A minibinder against 6,7-dimethyl-8-ribityllumazine synthase

The starting design was a 93-residue minibinder that rested a sheet of strands and its C-terminal tail against 6,7-dimethyl-8-ribityllumazine synthase, an enzyme of riboflavin biosynthesis.

The target: MKEIKGNLNAKGVKLVLVVSRFNEFITKQLLEGAVDAYERLGGSKDDLTVVWVPGALEIPLVAKKYAAKEEVDAVVALGCVIRGATYHFEIVANQSASGLMKASLDTGKPIVNGVLTTDTIEQAMERAGTKAGNKGADAVMAAVELAALR

The starting binder: RRYRVRLRDRDGNRYEVDFDDDDADRYREIRDGTRYAVYANRDNTFSILVRRRDRDGDVWVVIFRVYRGDDDDDDDRYYVELVLQAPERDLIR

The two are predicted to dock like this:
Amino acid sequence: MKEIKGNLNAKGVKLVLVVSRFNEFITKQLLEGAVDAYERLGGSKDDLTVVWVPGALEIPLVAKKYAAKEEVDAVVALGCVIRGATYHFEIVANQSASGLMKASLDTGKPIVNGVLTTDTIEQAMERAGTKAGNKGADAVMAAVELAALR
Amino acid sequence: RRYRVRLRDRDGNRYEVDFDDDDADRYREIRDGTRYAVYANRDNTFSILVRRRDRDGDVWVVIFRVYRGDDDDDDDRYYVELVLQAPERDLIR
């Protein structure tokens, strides 16, 4: 039986973080966790690029653009969408996630979804560096592992 | 350890929040339907989320970050940053 495993070593991994400004009070915390995880895995800030976009619907286009670049090993999406009263939440959450999946398949590069989609503000707070961990950190760990499989 | 933190938002509303290291993530009523929750961040800071209603019935979210100060000879001092003050409708979709 042959097993192929990516290791969690970010040394030399060129990573792009695409971060939405919507709910920046949360997405800044996701970014902090992402950068911290990347550095703890051996990554250098010199190999890290951060790109800010308005909201979650704008992430897939930019993620695809950077993933298509030969020098980019992986992309991580960071965002926060909190359910309101209308169908708009469903559109933003579903289309953002679908766009990231399509962009990753089209480019053949890891594009990891670190966009929070929660029913409440409190749930987002919990997953952005408090009691339920940091989704940005988790997304970077996945991106580094996937980059190593290439 | 227990903390009593005095907070002031952009409009001059004042909040007094009492919590300890073990009591994070629970809503407590201050008064008049104003509530808060405390979150322990991994960088040894706290985030305090306050929900209040204004006179028109709109729900506001006010978020503070509390940093522990470095003291030479004193007990802990706290630095409080106002992170967010917005109507809830501006934060949801």
């Amino acid at each position: 039986m042959k097993e192929i495993k990516g290791n969690l070593n970010a040394k030399g991994v060129k990573l792009v973080l695409v971060v939405s400004r919507f709910n920046e009070f949360i997405t800044k915390q996701l970014l902090e966790g992402a950068v911290d995880a990347y550095e703890r895995l051996g990554g250098s800030k010199d190999d890290l690029t951060v790109v800010w976009v308005p909201g979650a619907l704008e992430i897939p286009l930019v993620a695809k653009k950077y993933a298509a670049k030969e020098e980019v090993d992986a992309v991580v999406a960071l965002g926060c969408v909190i359910r309101g009263a209308t169908y708009h939440f469903e559109i933003v959450a579903n289309q953002s996630a679908s766009g990231l999946m399509k962009a990753s398949l089209d480019t053949g590069k890891p594009i990891v979804n670190g966009v929070l989609t929660t029913d409440t503000i409190e749930q987002a707070m919990e997953r952005a560096g408090t009691k339920a961990g940091n989704k940005g950190a988790d997304a970077v760990m996945a991106a580094v592992e996937l980059a190593a499989l290439r | 350890r227990r903390y009593r933190v005095r907070l002031r938002d952009r409009d001059g509303n004042r909040y007094e929040v009492d919590f300890d290291d073990d009591d994070a993530d629970r809503y407590r009523e201050i008064r008049d339907g104003t509530r808060y929750a405390v979150y322990a961040n991994r960088d040894n800071t706290f985030s305090i989320l306050v929900r209040r209603r204004d006179r028109d019935g709109d729900v506001w979210v006010v978020i503070f970050r509390v940093y522990r100060g470095d003291d030479d000879d004193d007990d802990d001092r706290y630095y409080v940053e106002l992170v967010l003050q917005a109507p809830e409708r501006d934060l949801i979709r």

All structures and effects on binding here are a model's predictions, not measurements.

On the binder's sheet, Y27 and R51 held the target's helical E122 by a hydrogen bond and a salt bridge. Binder Y39 lay against target M125 and T130, I63 and L84 covered target F25, and R65 paired with target E32. In the tail, L91 met target N23, F25 and I121, and I92 met target I82 and G84. The binder's last residue, R93, nestled among target F22, V81, H88 and F89, its backbone hydrogen-bonded to I82 and F89. Each mutant was built on the running best and compared with it.

1. A40F/N41Q left the modelled interaction about as strong as before. Both binder positions sat on the strand beside the target's loop around G129 and T130, and only grazed it. The larger side chains also brushed target K131 and A128 but made no firm contact. The starting design remained the running best.

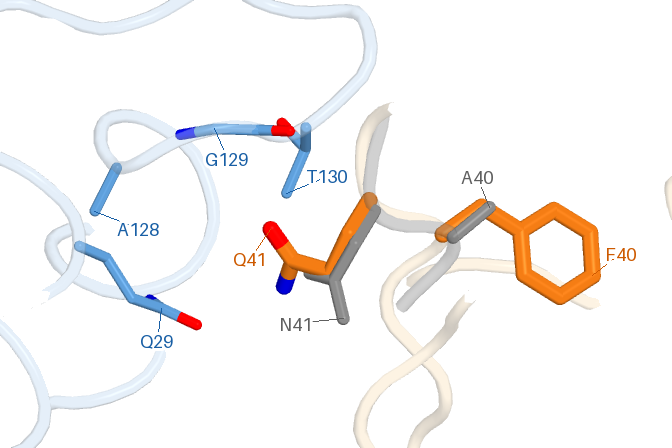
Binder mutations N41Q and A40F near target Q29, A128, G129 and T130, with old side chains gray, new ones orange and target residues blue. The close-ups each come from a single predicted structure, whose polar contacts are dashed; a bond that most other predictions lack is treated as absent in the text.

2. L84V/E88I was predicted to be roughly neutral and was not kept. The shorter valine still reached target F25, while binder position 88, in the tail, gave up only a glancing contact with target I121. Binder L91 slipped off F25 and I121 as binder L49 picked up I121, which may have compensated.

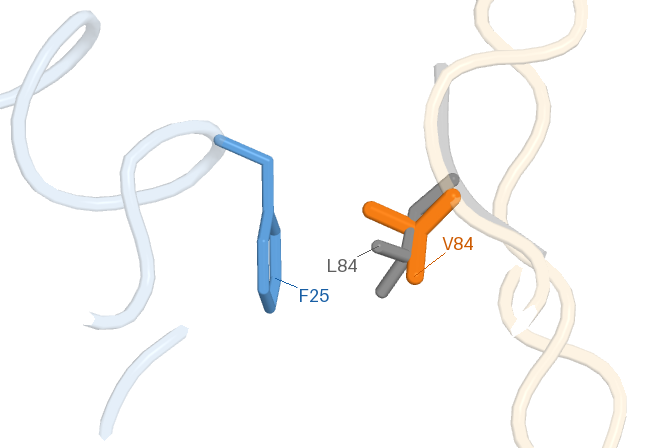
Binder mutation L84V beside target F25.

3. With Y27L/E88R, the modelled interaction hardly changed, and the running best stood. Leucine has no hydroxyl, so the hydrogen bond from binder position 27 to target E122 disappeared, along with most of the packing. That bond was apparently dispensable here. The new arginine only skimmed target R83 and I121.

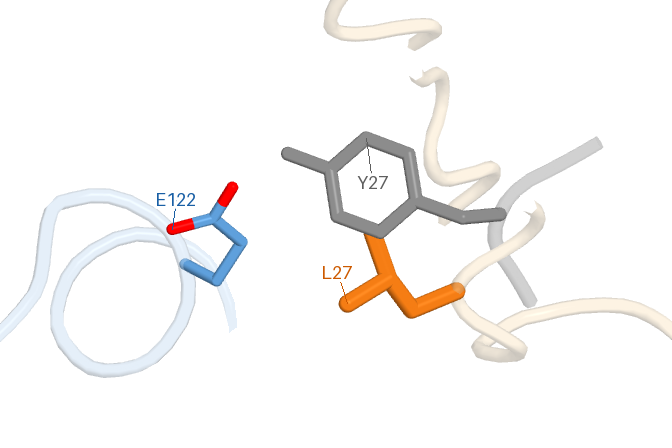
Binder mutation Y27L beside target E122.

4. D25Y/R51W was predicted to destabilize the complex and was dropped. In a binder loop, D25 had rested on target K131, whereas tyrosine merely brushed target E126. Tryptophan at binder position 51 lay against target E122 but could not form arginine's salt bridge. Losing that charge partner was a plausible cost, despite new hydrophobic contacts from binder L49 and V61.

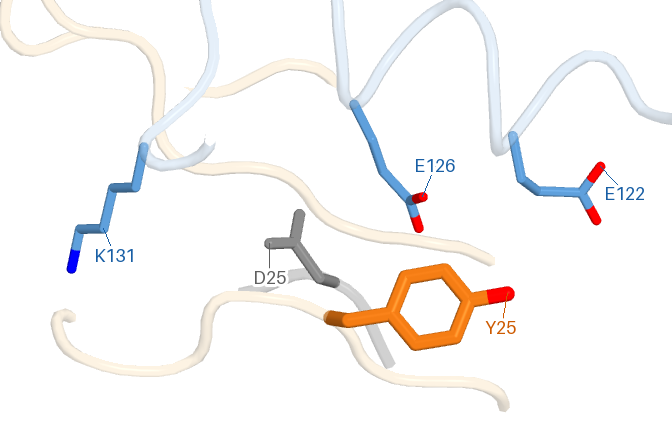
Binder mutation D25Y with target E122, E126 and K131.

5. The modelled interaction got weaker with Y39D/I92Q/R93L, so it too was set aside. Aspartate at binder position 39 kept target T130 but lost M125, whose nonpolar side chain suits a ring better than a charge. In the tail, glutamine gave up packing on target I82 and hydrogen-bonded to the backbone of R83, while leucine occupied much the same pocket as arginine had. I would suspect the lost hydrophobic contacts, though the mutations were not separated.

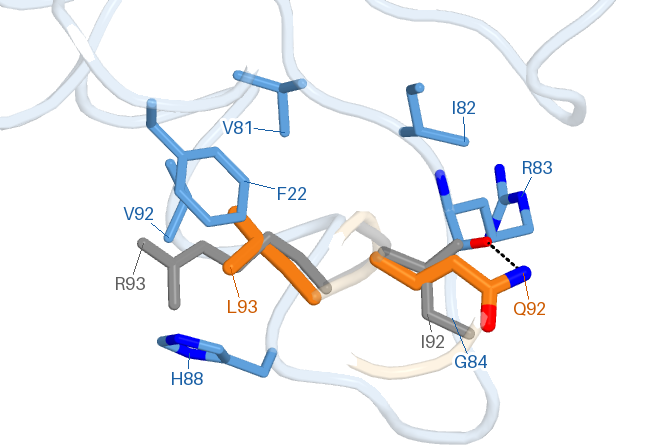
Binder mutations R93L and I92Q among target F22, V81, I82, R83, G84, H88 and V92.

6. Y39Q/R51S/I92D was predicted to destabilize the complex greatly and was discarded. Glutamine kept target M125 but lost T130, and serine was too short to reach target E122. Aspartate placed a charge against target H88 and F89, with its backbone bonded to I82. The whole pose shifted, and binder Y27 also let go of E122. Several anchors were disturbed together, so no single mutation could be blamed.

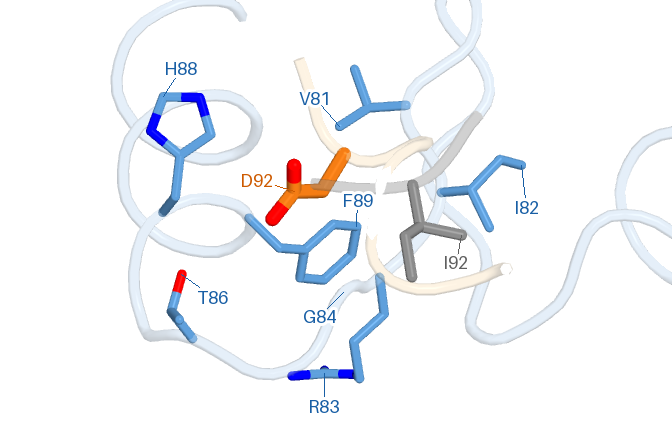
Binder mutation I92D among target V81, I82, R83, G84, T86, H88 and F89.

7. Y39E/L49F/I63L made the modelled interaction much weaker and was not carried forward. Glutamate hydrogen-bonded to the backbone of target T130 but left M125. On the neighbouring strands, phenylalanine pressed on target I121, E122 and M125, which leucine had only grazed, and L63 added M125 to its contact with target F25. Binder Y27 lost its hydrogen bond. The added packing evidently did not make up the difference, perhaps because position 39 had again lost its ring, or because F49 crowded the helix.

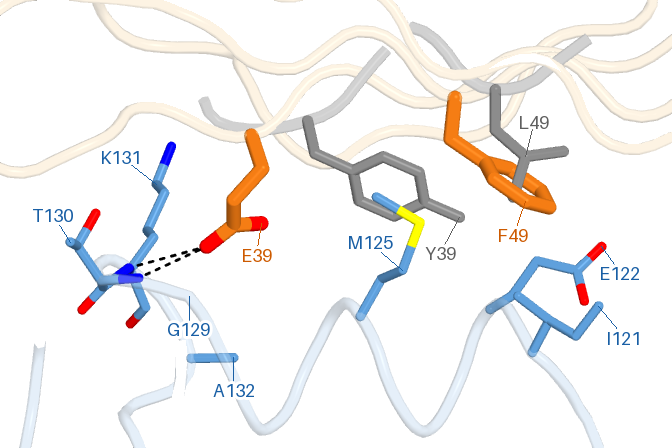
Binder mutations Y39E and L49F near target I121, E122, M125, G129, T130, K131 and A132.

8. For I92P/R93S the prediction was a less stable complex, and the running best stayed. Proline moved from target I82 and G84 to F22, and the small serine only skimmed the terminal pocket, without the earlier backbone hydrogen bonds. Binder L91 also lost its hold on target N23, F25 and I121. Proline restricts the backbone and serine fills little space, so either might have unseated the tail.

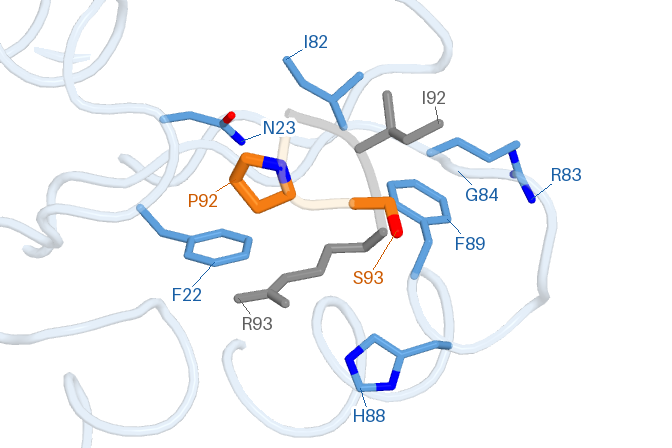
Binder mutations R93S and I92P near target F22, N23, I82, R83, G84, H88 and F89.

9. E88D/L91Y weakened the modelled interaction and was dropped. Aspartate, like glutamate, just brushed target I121. Tyrosine still covered target F25 and I121, but the backbone hydrogen bond to N23 vanished, and binder R93 came away from target V81 and F89. Since position 88 had tolerated other changes, the likelier cause was a bulky ring pushing the tail out of place.

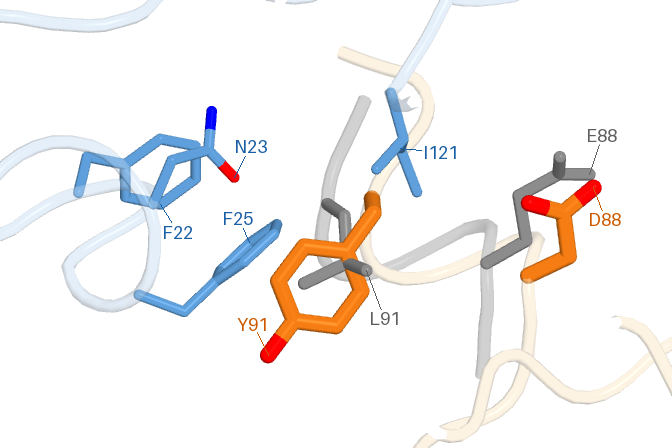
Binder mutations L91Y and E88D near target F22, N23, F25 and I121.

10. A40N/N41H/R65Y was predicted to be strongly destabilizing and was discarded. The mutant could not be placed on the target with confidence, so there were no new contacts to interpret. Tyrosine could not have supplied binder R65's salt bridge to target E32, but the two changes beside the target's G129 and T130 may also have mattered.

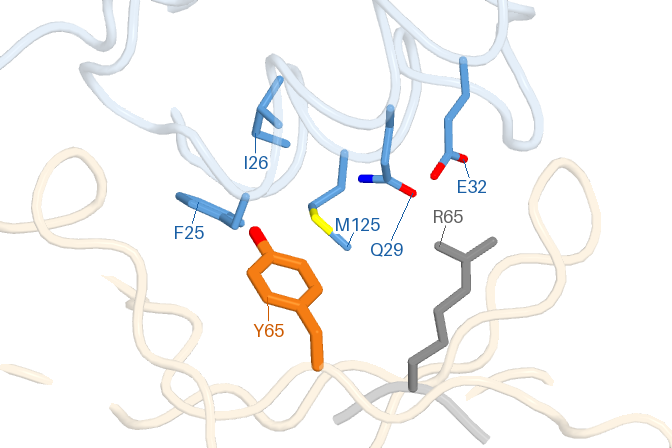
Binder mutation R65Y, laid onto the earlier design's pose, with target F25, I26, Q29, E32 and M125.

11. D25Y/R93H made no real difference to the modelled interaction and was not kept. Tyrosine only grazed target T130 and K131. Histidine sat among target F22, V81, H88, F89 and V92 and kept the backbone bond to I82, suggesting that this pocket did not need arginine. The tolerance of D25Y here also pointed to R51W as the costly mutation in mutant 4.

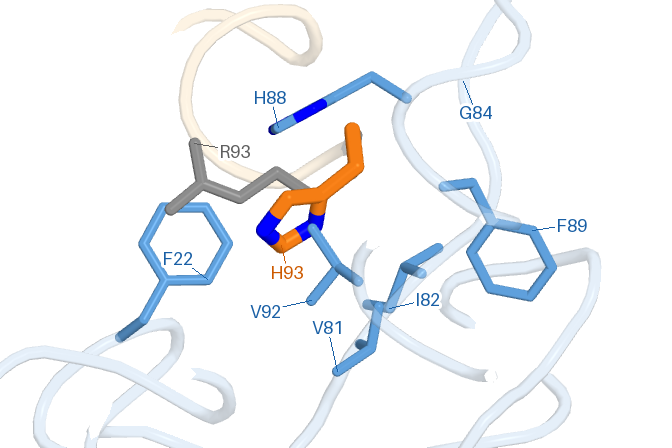
Binder mutation R93H among target F22, V81, I82, G84, H88, F89 and V92.

12. N41M/R42Q was predicted to stabilize the complex and became the running best. Both positions had been in only faint contact with the target, and both now lay against its G129 and T130. Binder Q42 made a backbone-to-backbone hydrogen bond with G129 and also bonded to the backbone of T130. Binder A40 paired its backbone with target K131, and R65 gained a hydrogen bond to target Q29. Glycine leaves a loop's backbone accessible, and the strand's end seemed to have fastened onto it, though the credit belonged to the pair.

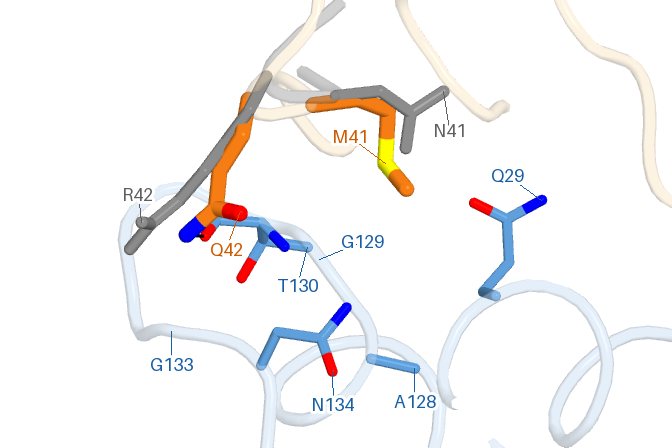
Binder mutations R42Q and N41M near target Q29, A128, G129, T130, G133 and N134.

13. On this new background, D25L/V62I/R93N left the predicted stability essentially unchanged and was not adopted. Binder positions 25 and 62 had no lasting contact with the target before or after. Asparagine kept the terminal pocket and the backbone bond to target I82, exchanging the one to F89 for one to G84.

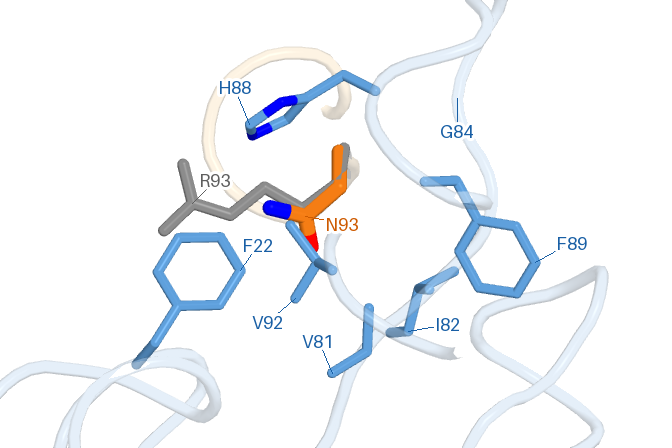
Binder mutation R93N among target F22, V81, I82, G84, H88, F89 and V92.

14. The modelled interaction also held level with A40Q/R93V, leaving the running best in place. Glutamine kept the backbone bond to target K131 and packed against that residue, and binder N44 gained a hydrogen bond to it, without evident benefit. Valine sat in the terminal pocket much as asparagine had. Both positions appeared to rely largely on their backbones.

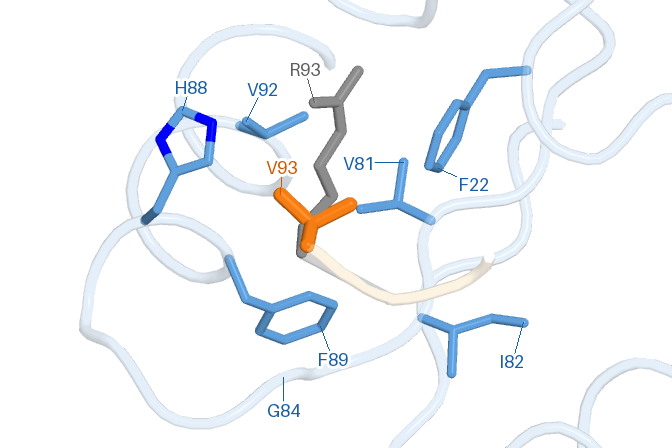
Binder mutation R93V among target F22, V81, I82, G84, H88, F89 and V92.

15. With D25L/Y39F/I92L the modelled interaction got stronger, and this mutant became the running best. Phenylalanine kept tyrosine's contacts with target M125, E126 and T130 and added E122, as binder L49 settled onto E122 and M125. L92 added target R83 to I82 and G84, although binder R93 lost its packing on F89. L25 only brushed target E126 and had appeared in a neutral mutant, so the gain probably came from a closer nonpolar fit at position 39, 92 or both.

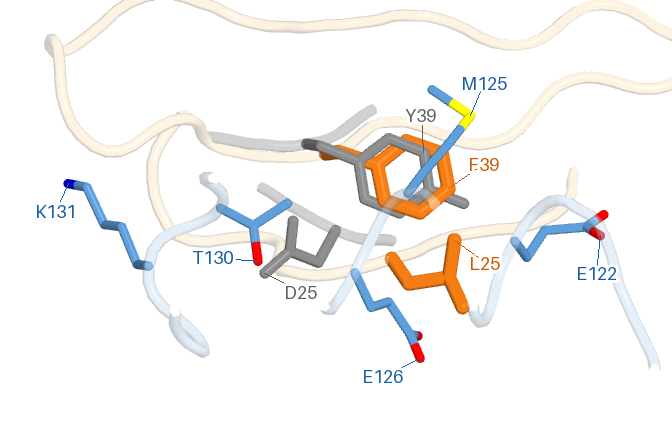
Binder mutations Y39F and D25L near target E122, M125, E126, T130 and K131.

The best design overall carried D25L/Y39F/N41M/R42Q/I92L. It had a confidently modelled interface and was predicted to bind far more strongly than the start.

Its sequence: RRYRVRLRDRDGNRYEVDFDDDDALRYREIRDGTRYAVFAMQDNTFSILVRRRDRDGDVWVVIFRVYRGDDDDDDDRYYVELVLQAPERDLLR

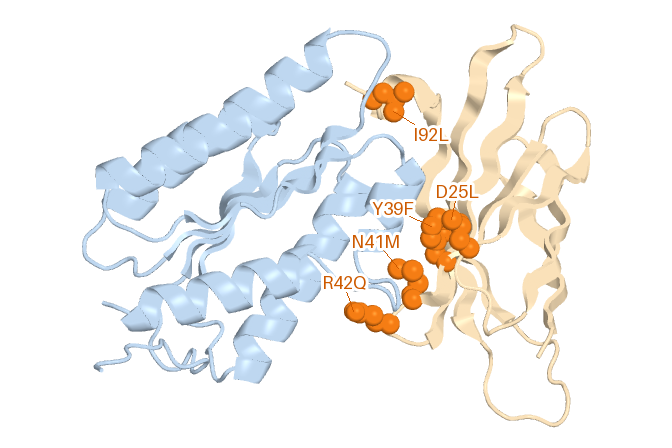
The final complex, with the target pale blue, the binder pale orange and side chains that differ from the start as orange spheres.

So what did this target want? The predictions favored an aromatic ring at binder position 39 over target M125, arginine at 51 facing target E122, and M41 with Q42 to help fasten the backbone to the target's loop from G129 to K131. The favored designs also kept nonpolar residues at 63 and 84 over target F25, and R65 near target Q29 and E32.

In the tail, the predictions favored leucine at 91 and a branched hydrophobic residue at 92. Position 93 accepted arginine, histidine, asparagine or valine, each keeping the backbone bond to target I82, and positions 25, 27 and 88 seemed forgiving. The changes to avoid, all judged in combination with others, were acids or glutamine at 39 and 92, loss of R51 or R65, and tyrosine at 91 or proline with serine at 92 and 93.